Changing an antibody against type-1 fimbrial protein subunit A

A lysine in a surface loop is the most distinctive residue of this site on type-1 fimbrial protein subunit A from Burkholderiaceae. Its positive charge lies near a run of acidic residues, with short strands and a small polar loop close by. The binder was an antibody Fv. Every structure and binding effect described here came from prediction, and none was measured.

Target sequence, possibly one domain of the protein: MYVTLTDATNPGNTSKTLSLSKDSTAGGVGLQILKDDEVLGYGPESAAIGNTNQWLGGSVAQGAAGMTIPLRARYVQTSPRITSGTANAIANFTMSYQ

Starting antibody: VH: QVQLQESGPGLVAPSQSLSITCTVSGFSVKSLSVNWVRQPPGKGLEWLGMIYSDGETNYNSALKSRLSISKDNSKSQVFLKMNSLHTDDTARYYCARRKNNFLAYWGQGTTVTVSS VL: DIVLTQSPASLSASVGETVTITCRASGNIYGELAWYQQKQGKSPQLLVYYATILADGVPSRFSGSGSGTQYSLKINSLQPDDFGSYYCQHSYGYPETFGGGTKLEIK

Folding the sequences together gives this model.
Amino acid sequence: MYVTLTDATNPGNTSKTLSLSKDSTAGGVGLQILKDDEVLGYGPESAAIGNTNQWLGGSVAQGAAGMTIPLRARYVQTSPRITSGTANAIANFTMSYQ
Amino acid sequence: QVQLQESGPGLVAPSQSLSITCTVSGFSVKSLSVNWVRQPPGKGLEWLGMIYSDGETNYNSALKSRLSISKDNSKSQVFLKMNSLHTDDTARYYCARRKNNFLAYWGQGTTVTVSS
Amino acid sequence: DIVLTQSPASLSASVGETVTITCRASGNIYGELAWYQQKQGKSPQLLVYYATILADGVPSRFSGSGSGTQYSLKINSLQPDDFGSYYCQHSYGYPETFGGGTKLEIK
């Protein structure tokens, strides 16, 4: 199973920084999602194999109840000046099977 | 503590393949990623690609068609394979591990020369 | 792809001098920048990450600064051990490219 993350606020985003939602009030920050010690990038909302920044989420064995993919999130400064406020962001997961 | 050590073939002919082994200690390749970087003689550093703890890989797009990164968790080893070698692939090859999203731990590197 | 351009390509300086090396990105990398030192015949060593934070064991005479597309590494009061090559690298997006390097030599 392959996974592509998509920046729901800015679907053309192929960087490693997720855009804050349009109703967020904080400024100068973005959000990053990590797997292991690697920051994940964003790609198209598509089930195609080979998407930009696509990664293997693993294999689900026959009869398995599912799988767990541990991820972490952090804030990152995106402008020289940060302004306080709410900071929400949405990433879509698209799963692709061989 | 954290150590990485590269082992490679030394001399390889053009059009052939190289294989380099990164042996690690002080951390588990079951839990953390490993990155590959090369440096041609007298030149700068080039990131080649990486492998996650779960075996998923990312590659430098310029080299993606010729690169394969894999690992053996039980031996604490990560492998770099590059096909269709050119003389321009002559370089010192490093494996490295991230800390704080940047490459904090490097192996000593192994030199691969691509020549007739 | 984001291209990092380092300046100068080479630099001669004396022990005790202060030098500044710059790294310009072709697009905003939002402080996702590291500096590495590489001494002759050795592996690179991380000096600075997130543009301004010193890696463990790095002397305080090293400092990083910058934002957006412009970043600098400053080395105060050069020591003999500081001569070598310096590289910037971004981790903002793939590929995570390096700058072309700056060779710092004894005058």
């Amino acid at each position: 199973m392959y996974v592509t993350l998509t920046d729901a606020t800015n679907p053309g985003n192929t960087s490693k920084t997720l855009s804050l939602s349009k109703d967020s009030t904080a400024g100068g920050v973005g959000l990053q999602i990590l797997k292991d010690d690697e920051v994940l990038g964003y790609g198209p909302e598509s089930a195609a194999i080979g998407n930009t920044n696509q990664w293997l989420g693993g294999s689900v064995a026959q009869g398995a109840a599912g799988m767990t993919i541990p991820l972490r999130a952090r804030y990152v400064q995106t402008s020289p000046r940060i302004t306080s406020g709410t900071a929400n962001a949405i990433a879509n997961f698209t799963m692709s099977y061989q | 503590q954290v150590q990485l050590q590269e082992s490679g073939p030394g001399l390889v002919a053009p059009s052939q393949s190289l294989s380099i082994t990164c042996t690690v200690s002080g951390f588990s390749v079951k839990s953390l990623s490993v990155n590959w970087v090369r440096q041609p003689p007298g030149k700068g550093l080039e990131w080649l690609g990486m492998i996650y703890s779960d075996g998923e890989t990312n590659y430098n797009s310029a080299l993606k068609s010729r690169l394969s990164i894999s690992k053996d968790n039980s031996k604490s080893q990560v492998f770099l394979k590059m096909n269709s070698l050119h003389t321009d692939d002559t370089a010192r090859y490093y494996c490295a591990r991230r800390k704080n999203n940047f490459l904090a731990y490097w192996g000593q590197g192994t030199t691969v020369t691509v020549s007739s | 792809d984001i291209v990092l351009t380092q300046s100068p390509a080479s630099l001669s300086a004396s022990v005790g001098e202060t030098v500044t090396i710059t790294c310009r990105a072709s697009g905003n990398i939002y402080g996702e920048l590291a500096w590495y030192q590489q001494k002759q015949g050795k592996s690179p060593q991380l000096l600075v990450y997130y543009a301004t934070i010193l890696a463990d064991g790095v002397p305080s005479r090293f400092s990083g600064s910058g934002s957006g597309t412009q970043y600098s590494l400053k080395i105060n009061s050069l020591q003999p051990d500081d001569f070598g090559s310096y590289y910037c690298q971004h981790s903002y997006g793939y590929p995570e490219t390096f700058g072309g390097g700056t060779k710092l030599e004894i005058k």

Heavy-chain residues carry the prefix H:, light-chain residues L:, and target residues no prefix. Numbering runs sequentially along each chain. Each variant was built on the running best and compared with it. At first that was the starting antibody, which could not be placed on the target with confidence.

The first variant changed H:Asn100 to Asp in CDR-H3, and the modelled interface was about as good as before. The change added a negative charge with little difference in shape. Neither antibody had a reliable position on the target, so there were no contacts to compare, and the start remained the running best.

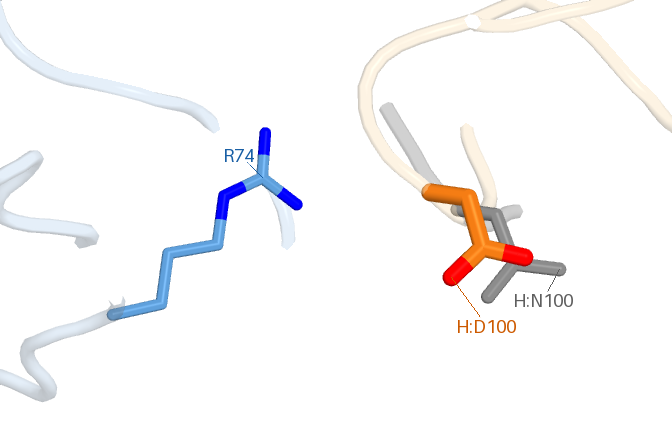
H:Asn100 to Asp is shown with Arg74, with the old side chain in gray, the new one in orange and the target in blue. Dashes in these pictures mark polar contacts in a single prediction; the text follows the consensus of the predictions, so the two can differ.

H:Ser31 to Val in CDR-H1 was combined with L:Gly31 to Leu in CDR-L1. Computed binding went up sharply, and a well-defined complex appeared. H:Val31 only grazed Asp36, whereas L:Leu31 rested against Gln77, Thr78 and Ser79. Glycine has no side chain to offer, while leucine can cover the nonpolar parts of such polar residues. That suggests the leucine mattered more, although neither change was tested alone. Both were carried forward.

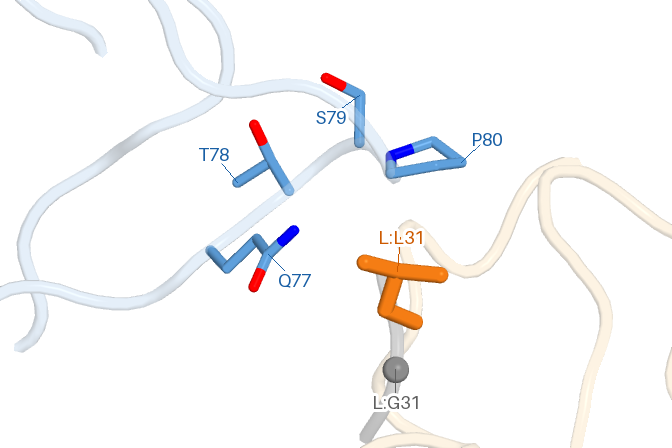
L:Gly31 to Leu is shown with Gln77, Thr78, Ser79 and Pro80.

Next came H:Tyr52 to Asp in CDR-H2 with L:Leu31 to Ile. The pair was computed to be strongly unfavorable, and the antibody lost its defined position. The H:Tyr52 ring had lain against Lys35 and Glu38, and aspartate would both shrink that surface and bring a negative charge near the glutamate. Isoleucine branches closer to the backbone than leucine and may have fitted less well against Gln77 to Ser79. Either change could have been responsible, and neither was kept.

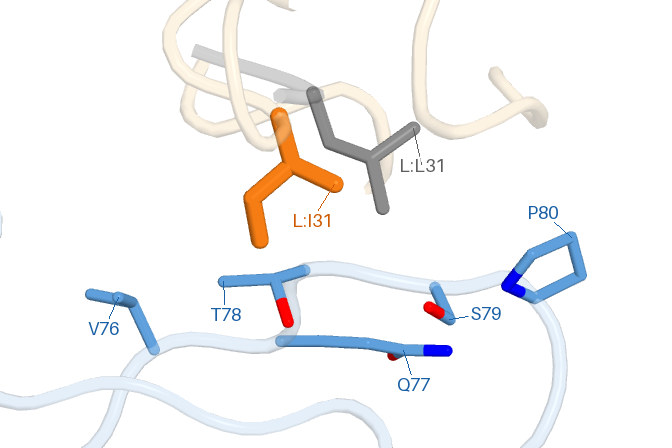
L:Leu31 to Ile is shown with the stretch from Val76 to Pro80.

With L:Tyr50 to Phe in CDR-L2 and L:Tyr92 to Gln in CDR-L3, the modelled interface deteriorated. L:Phe50 met Val76 but lacked the tyrosine's hydrogen bond to Arg74. L:Tyr92 had leaned on Ser15 and made a backbone-to-backbone hydrogen bond with Lys16, whereas the glutamine bonded to the backbone of Thr14. Neighbors shifted too: L:Tyr30 moved from Thr78 to Ser15, and L:Leu31 left Gln77. New heavy-chain contacts with Asp37 and Val39 apparently did not make up for this rearrangement, and the running best stood.

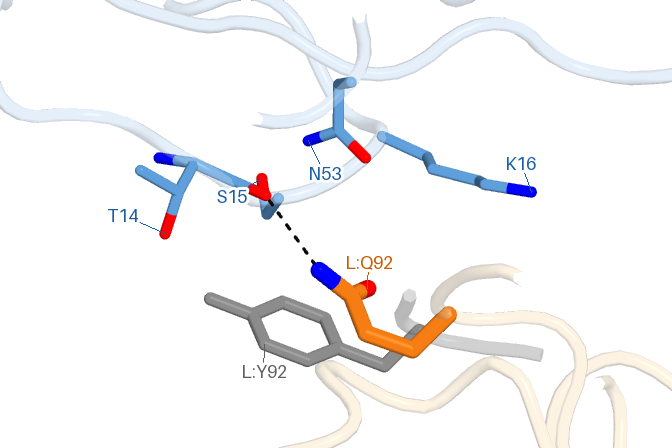
L:Tyr92 to Gln is shown with Thr14, Ser15, Lys16 and Asn53, with the old antibody laid onto the new pose.

H:Glu56 to Arg in CDR-H2, together with L:Tyr50 to Glu, sent computed binding far down. No dependable complex remained. H:Glu56 had lain along Leu56 and Gly58, where a longer, oppositely charged side chain may not have been tolerated. A glutamate replacing L:Tyr50 might seem a natural partner for Arg74, but any such attraction did not rescue the pair. Both changes were dropped.

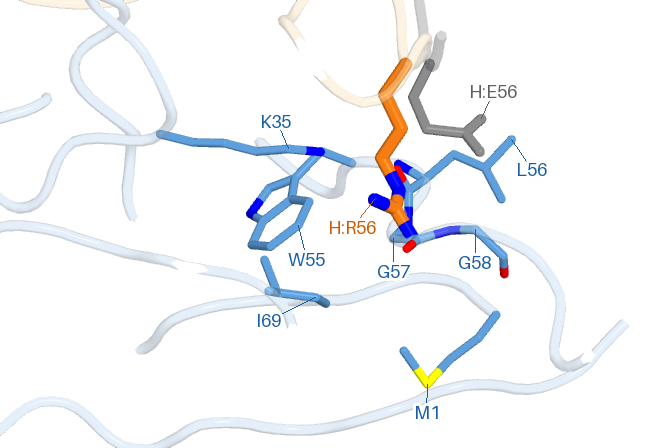
H:Glu56 to Arg is shown on the earlier design's pose, with target residues including Lys35, Trp55, Leu56, Gly57 and Gly58.

The following variant joined H:Leu32 to Asn in CDR-H1 with H:Asn100 to Asp, and it was computed to be favorable. H:Leu32 had pressed against Asp37, while the asparagine only skirted Asp36 and Asp37. A polar amide plausibly suits this acidic loop better than a hydrocarbon that shields it from water. H:Asp100, like the asparagine before it, made only slight contact with Arg74, though its charge was now complementary. The contacts did not reveal which change helped, and both entered the running best.

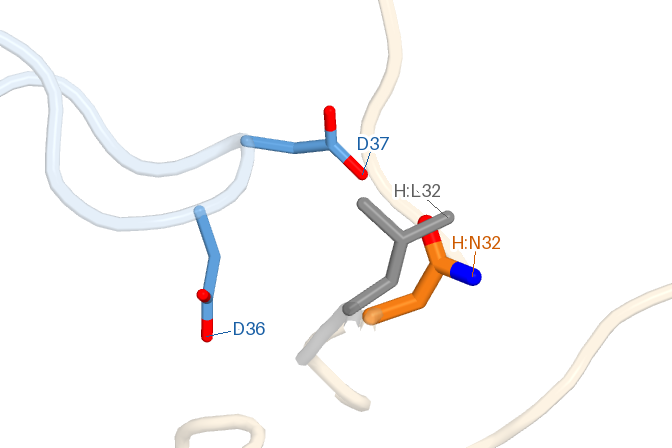
H:Leu32 to Asn is shown with Asp36 and Asp37.

When H:Ser33 to His in CDR-H1 was paired with H:Asp100 to Thr, the modelled interface deteriorated badly. The small serine had sat against Glu38 and hydrogen-bonded to it, so a histidine ring may have crowded that spot. Threonine also removed the negative charge near Arg74. With no trustworthy placement for the variant, these remained inferences, and the pair was discarded.

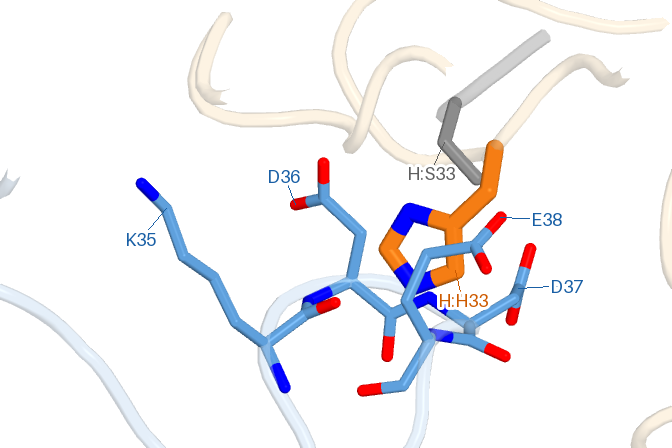
H:Ser33 to His is shown on the earlier design's pose, with Lys35, Asp36, Asp37 and Glu38.

Computed binding went down with L:Tyr30 to Phe in CDR-L1 and L:Ser91 to Gln in CDR-L3. The phenylalanine stayed against Thr78, much as the tyrosine had. The clearer difference was at L:Ser91, whose hydrogen bond to Lys16 gave way to a glancing contact. Glutamine can also accept hydrogen bonds, but its extra length probably put the amide in the wrong place. Neither change was retained.

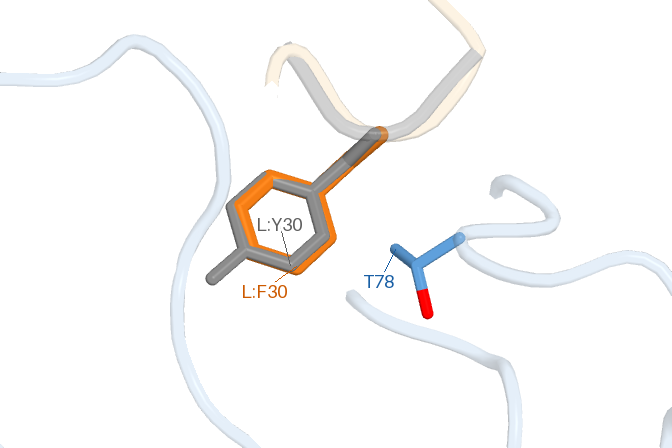
L:Tyr30 to Phe is shown with Thr78.

L:Tyr92 to Phe, tried alone, left computed binding essentially level. The ring still rested on Ser15, and the backbone hydrogen bond with Lys16 persisted. The tyrosine's hydroxyl therefore seemed dispensable. Set beside the earlier glutamine variant, this suggested that the ring helps hold the loop in place. The running best kept its tyrosine.

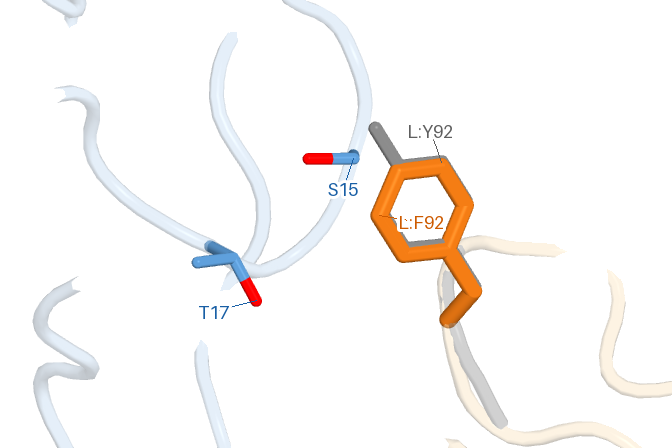
L:Tyr92 to Phe is shown with Ser15 and Thr17.

H:Ser53 to Arg in CDR-H2 plus L:Leu31 to Asp was computed to be highly unfavorable. The complex could no longer be modelled with confidence. H:Ser53 had hydrogen-bonded to Asp36 through its backbone and its side chain, a close fit that a long arginine might disrupt despite its complementary charge. Aspartate meanwhile replaced the leucine surface facing Gln77 to Ser79 with a short, charged group. Both were set aside.

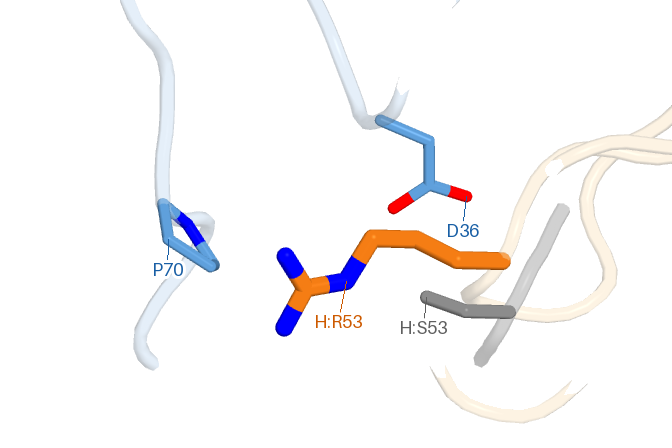
H:Ser53 to Arg is shown on the earlier design's pose, with Asp36 and Pro70.

With the single change L:Tyr50 to Leu, the modelled interface improved. The tyrosine had hydrogen-bonded to Arg74 and lain against Val76, whereas leucine only brushed Val76 and Gln77. These lighter contacts did not themselves explain the gain. One possibility is that removing the ring let the surrounding loops settle better near Arg74. Since the change stood alone, it showed that this hydrogen bond was not needed, and the variant became the running best.

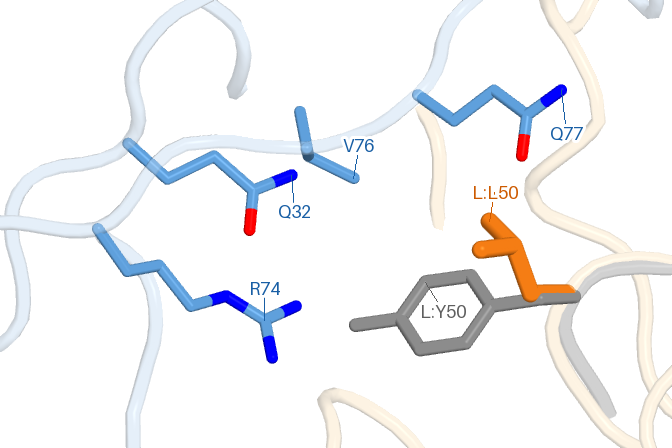
L:Tyr50 to Leu is shown with Gln32, Arg74, Val76 and Gln77.

H:Lys30 to Thr in CDR-H1, accompanied by L:Leu50 to Phe, brought computed binding down. Neither H:Lys30 nor its replacement made lasting contact with the target. L:Phe50 pressed more fully on Val76 and Gln77, while H:Asn32 and H:Ser33 gained hydrogen bonds to Asp37 and H:Tyr52 reached Asp36. The contacts thus did not account for the decline, a reminder that more contact need not mean a better design. The running best was unchanged.

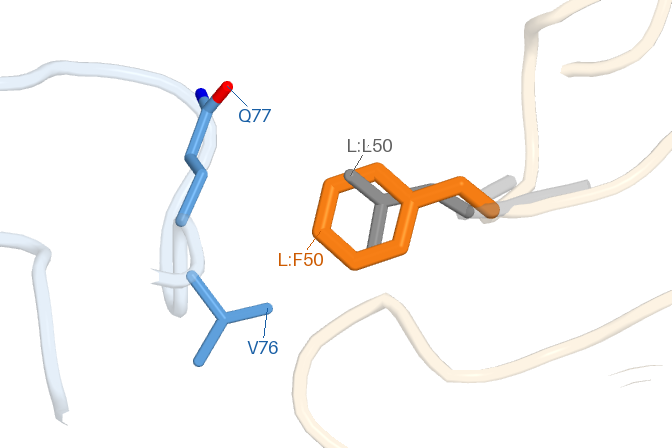
L:Leu50 to Phe is shown with Val76 and Gln77.

H:Arg98 to Asn in CDR-H3 was also combined with L:Leu50 to Phe, and the result was computed to be very unfavorable. The arginine had lain against Glu38 and formed a salt bridge with it, although it sat close to the like charge of Lys16. Asparagine removed that possible repulsion but offered Glu38 only a hydrogen bond. L:Phe50 now just reached Arg74, and L:Ser91 lost its bond to Lys16. The drop exceeded that of the preceding phenylalanine variant, suggesting that the salt bridge was worth the nearby repulsion. The pair was not kept.

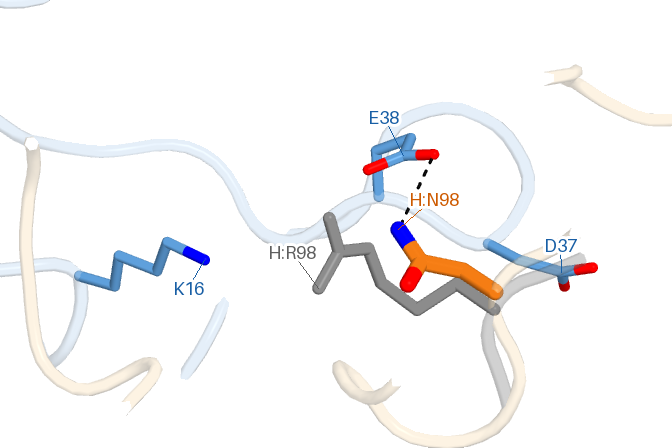
H:Arg98 to Asn is shown with Lys16, Asp37 and Glu38.

The modelled interface deteriorated with L:Tyr30 to His and L:Leu50 to Phe. The histidine kept the contact with Thr78 and added a hydrogen bond to its backbone, and the phenylalanine lay against Val76 and Gln77. However, H:Asp100 lost the salt bridge it made with Arg74 in the running best. A ring replacing L:Leu50 may have disturbed this neighborhood, though phenylalanine was never tested alone. Neither change was adopted.

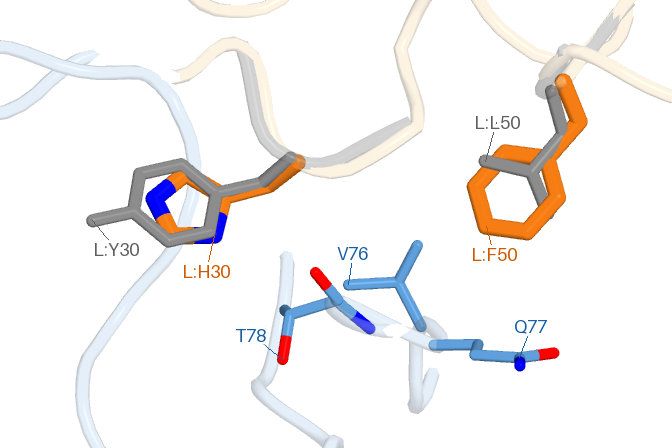
L:Tyr30 to His and L:Leu50 to Phe are shown with Val76, Gln77 and Thr78.

H:Asn101 to Ser, a single change in CDR-H3, made computed binding fall steeply. The asparagine had hydrogen-bonded to Lys16 while resting against Val39, and the shorter serine bonded to Arg74 instead. The salt bridges from H:Arg97 to Asp37 and from H:Asp100 to Arg74 both disappeared, and H:Arg98 was no longer close to Lys16. The asparagine therefore seemed to position much of the loop, and it stayed.

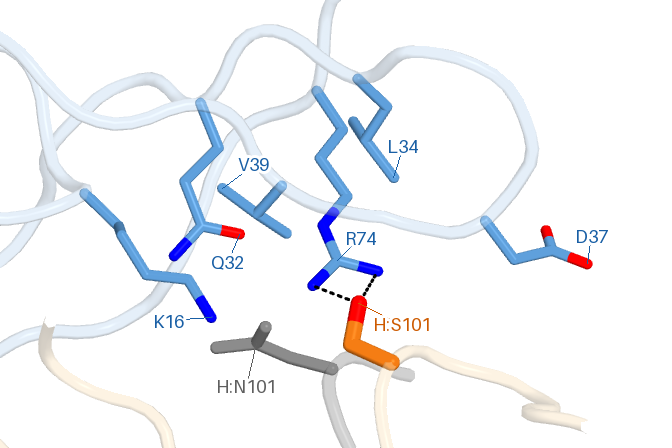
H:Asn101 to Ser is shown with Lys16, Gln32, Leu34, Asp37, Val39 and Arg74.

The best design overall was the one produced by L:Tyr50 to Leu. It also carried H:Ser31 to Val, H:Leu32 to Asn, H:Asn100 to Asp and L:Gly31 to Leu. Its modelled interface was far better than that of the start and was predicted with confidence.

Final antibody: VH: QVQLQESGPGLVAPSQSLSITCTVSGFSVKVNSVNWVRQPPGKGLEWLGMIYSDGETNYNSALKSRLSISKDNSKSQVFLKMNSLHTDDTARYYCARRKDNFLAYWGQGTTVTVSS VL: DIVLTQSPASLSASVGETVTITCRASGNIYLELAWYQQKQGKSPQLLVYLATILADGVPSRFSGSGSGTQYSLKINSLQPDDFGSYYCQHSYGYPETFGGGTKLEIK

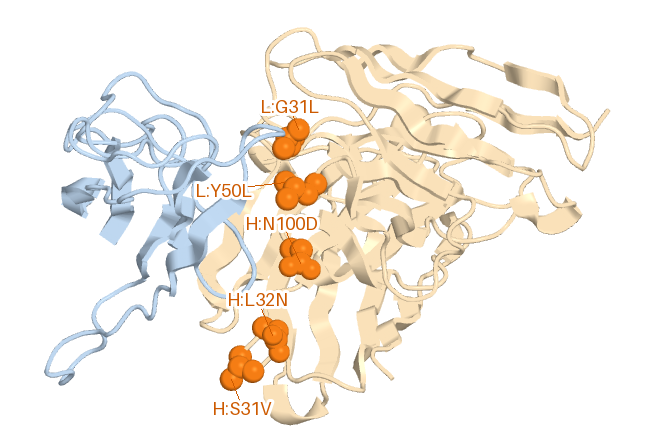
The whole final complex is shown with the target in pale blue, the antibody in pale orange and the side chains that differ from the start as orange spheres.

The predictions favor a binder that surrounds Lys16 with well-placed polar partners: H:Asn101 and L:Ser91 for hydrogen bonds, L:Glu96 for a salt bridge, and an aromatic residue at L:92 whose backbone meets that of the lysine. Along the loop from Lys35 to Glu38, they favor H:Arg97 and H:Arg98 opposite Asp37 and Glu38, H:Asp54 opposite Lys35, the ring of H:Tyr52, and small hydroxyl side chains at H:33 and H:53. On the other flank, they favor H:Asp100 beside Arg74, leucine at L:50, and L:Tyr30 and L:Leu31 against Gln77 to Ser79.

The clearest change to avoid is shortening H:Asn101 to serine. Paired changes also argue, less directly, against enlarging the interface serines, removing H:Arg98, restoring a ring at L:50, replacing L:Leu31, or adding a charge merely because an opposite one lies nearby.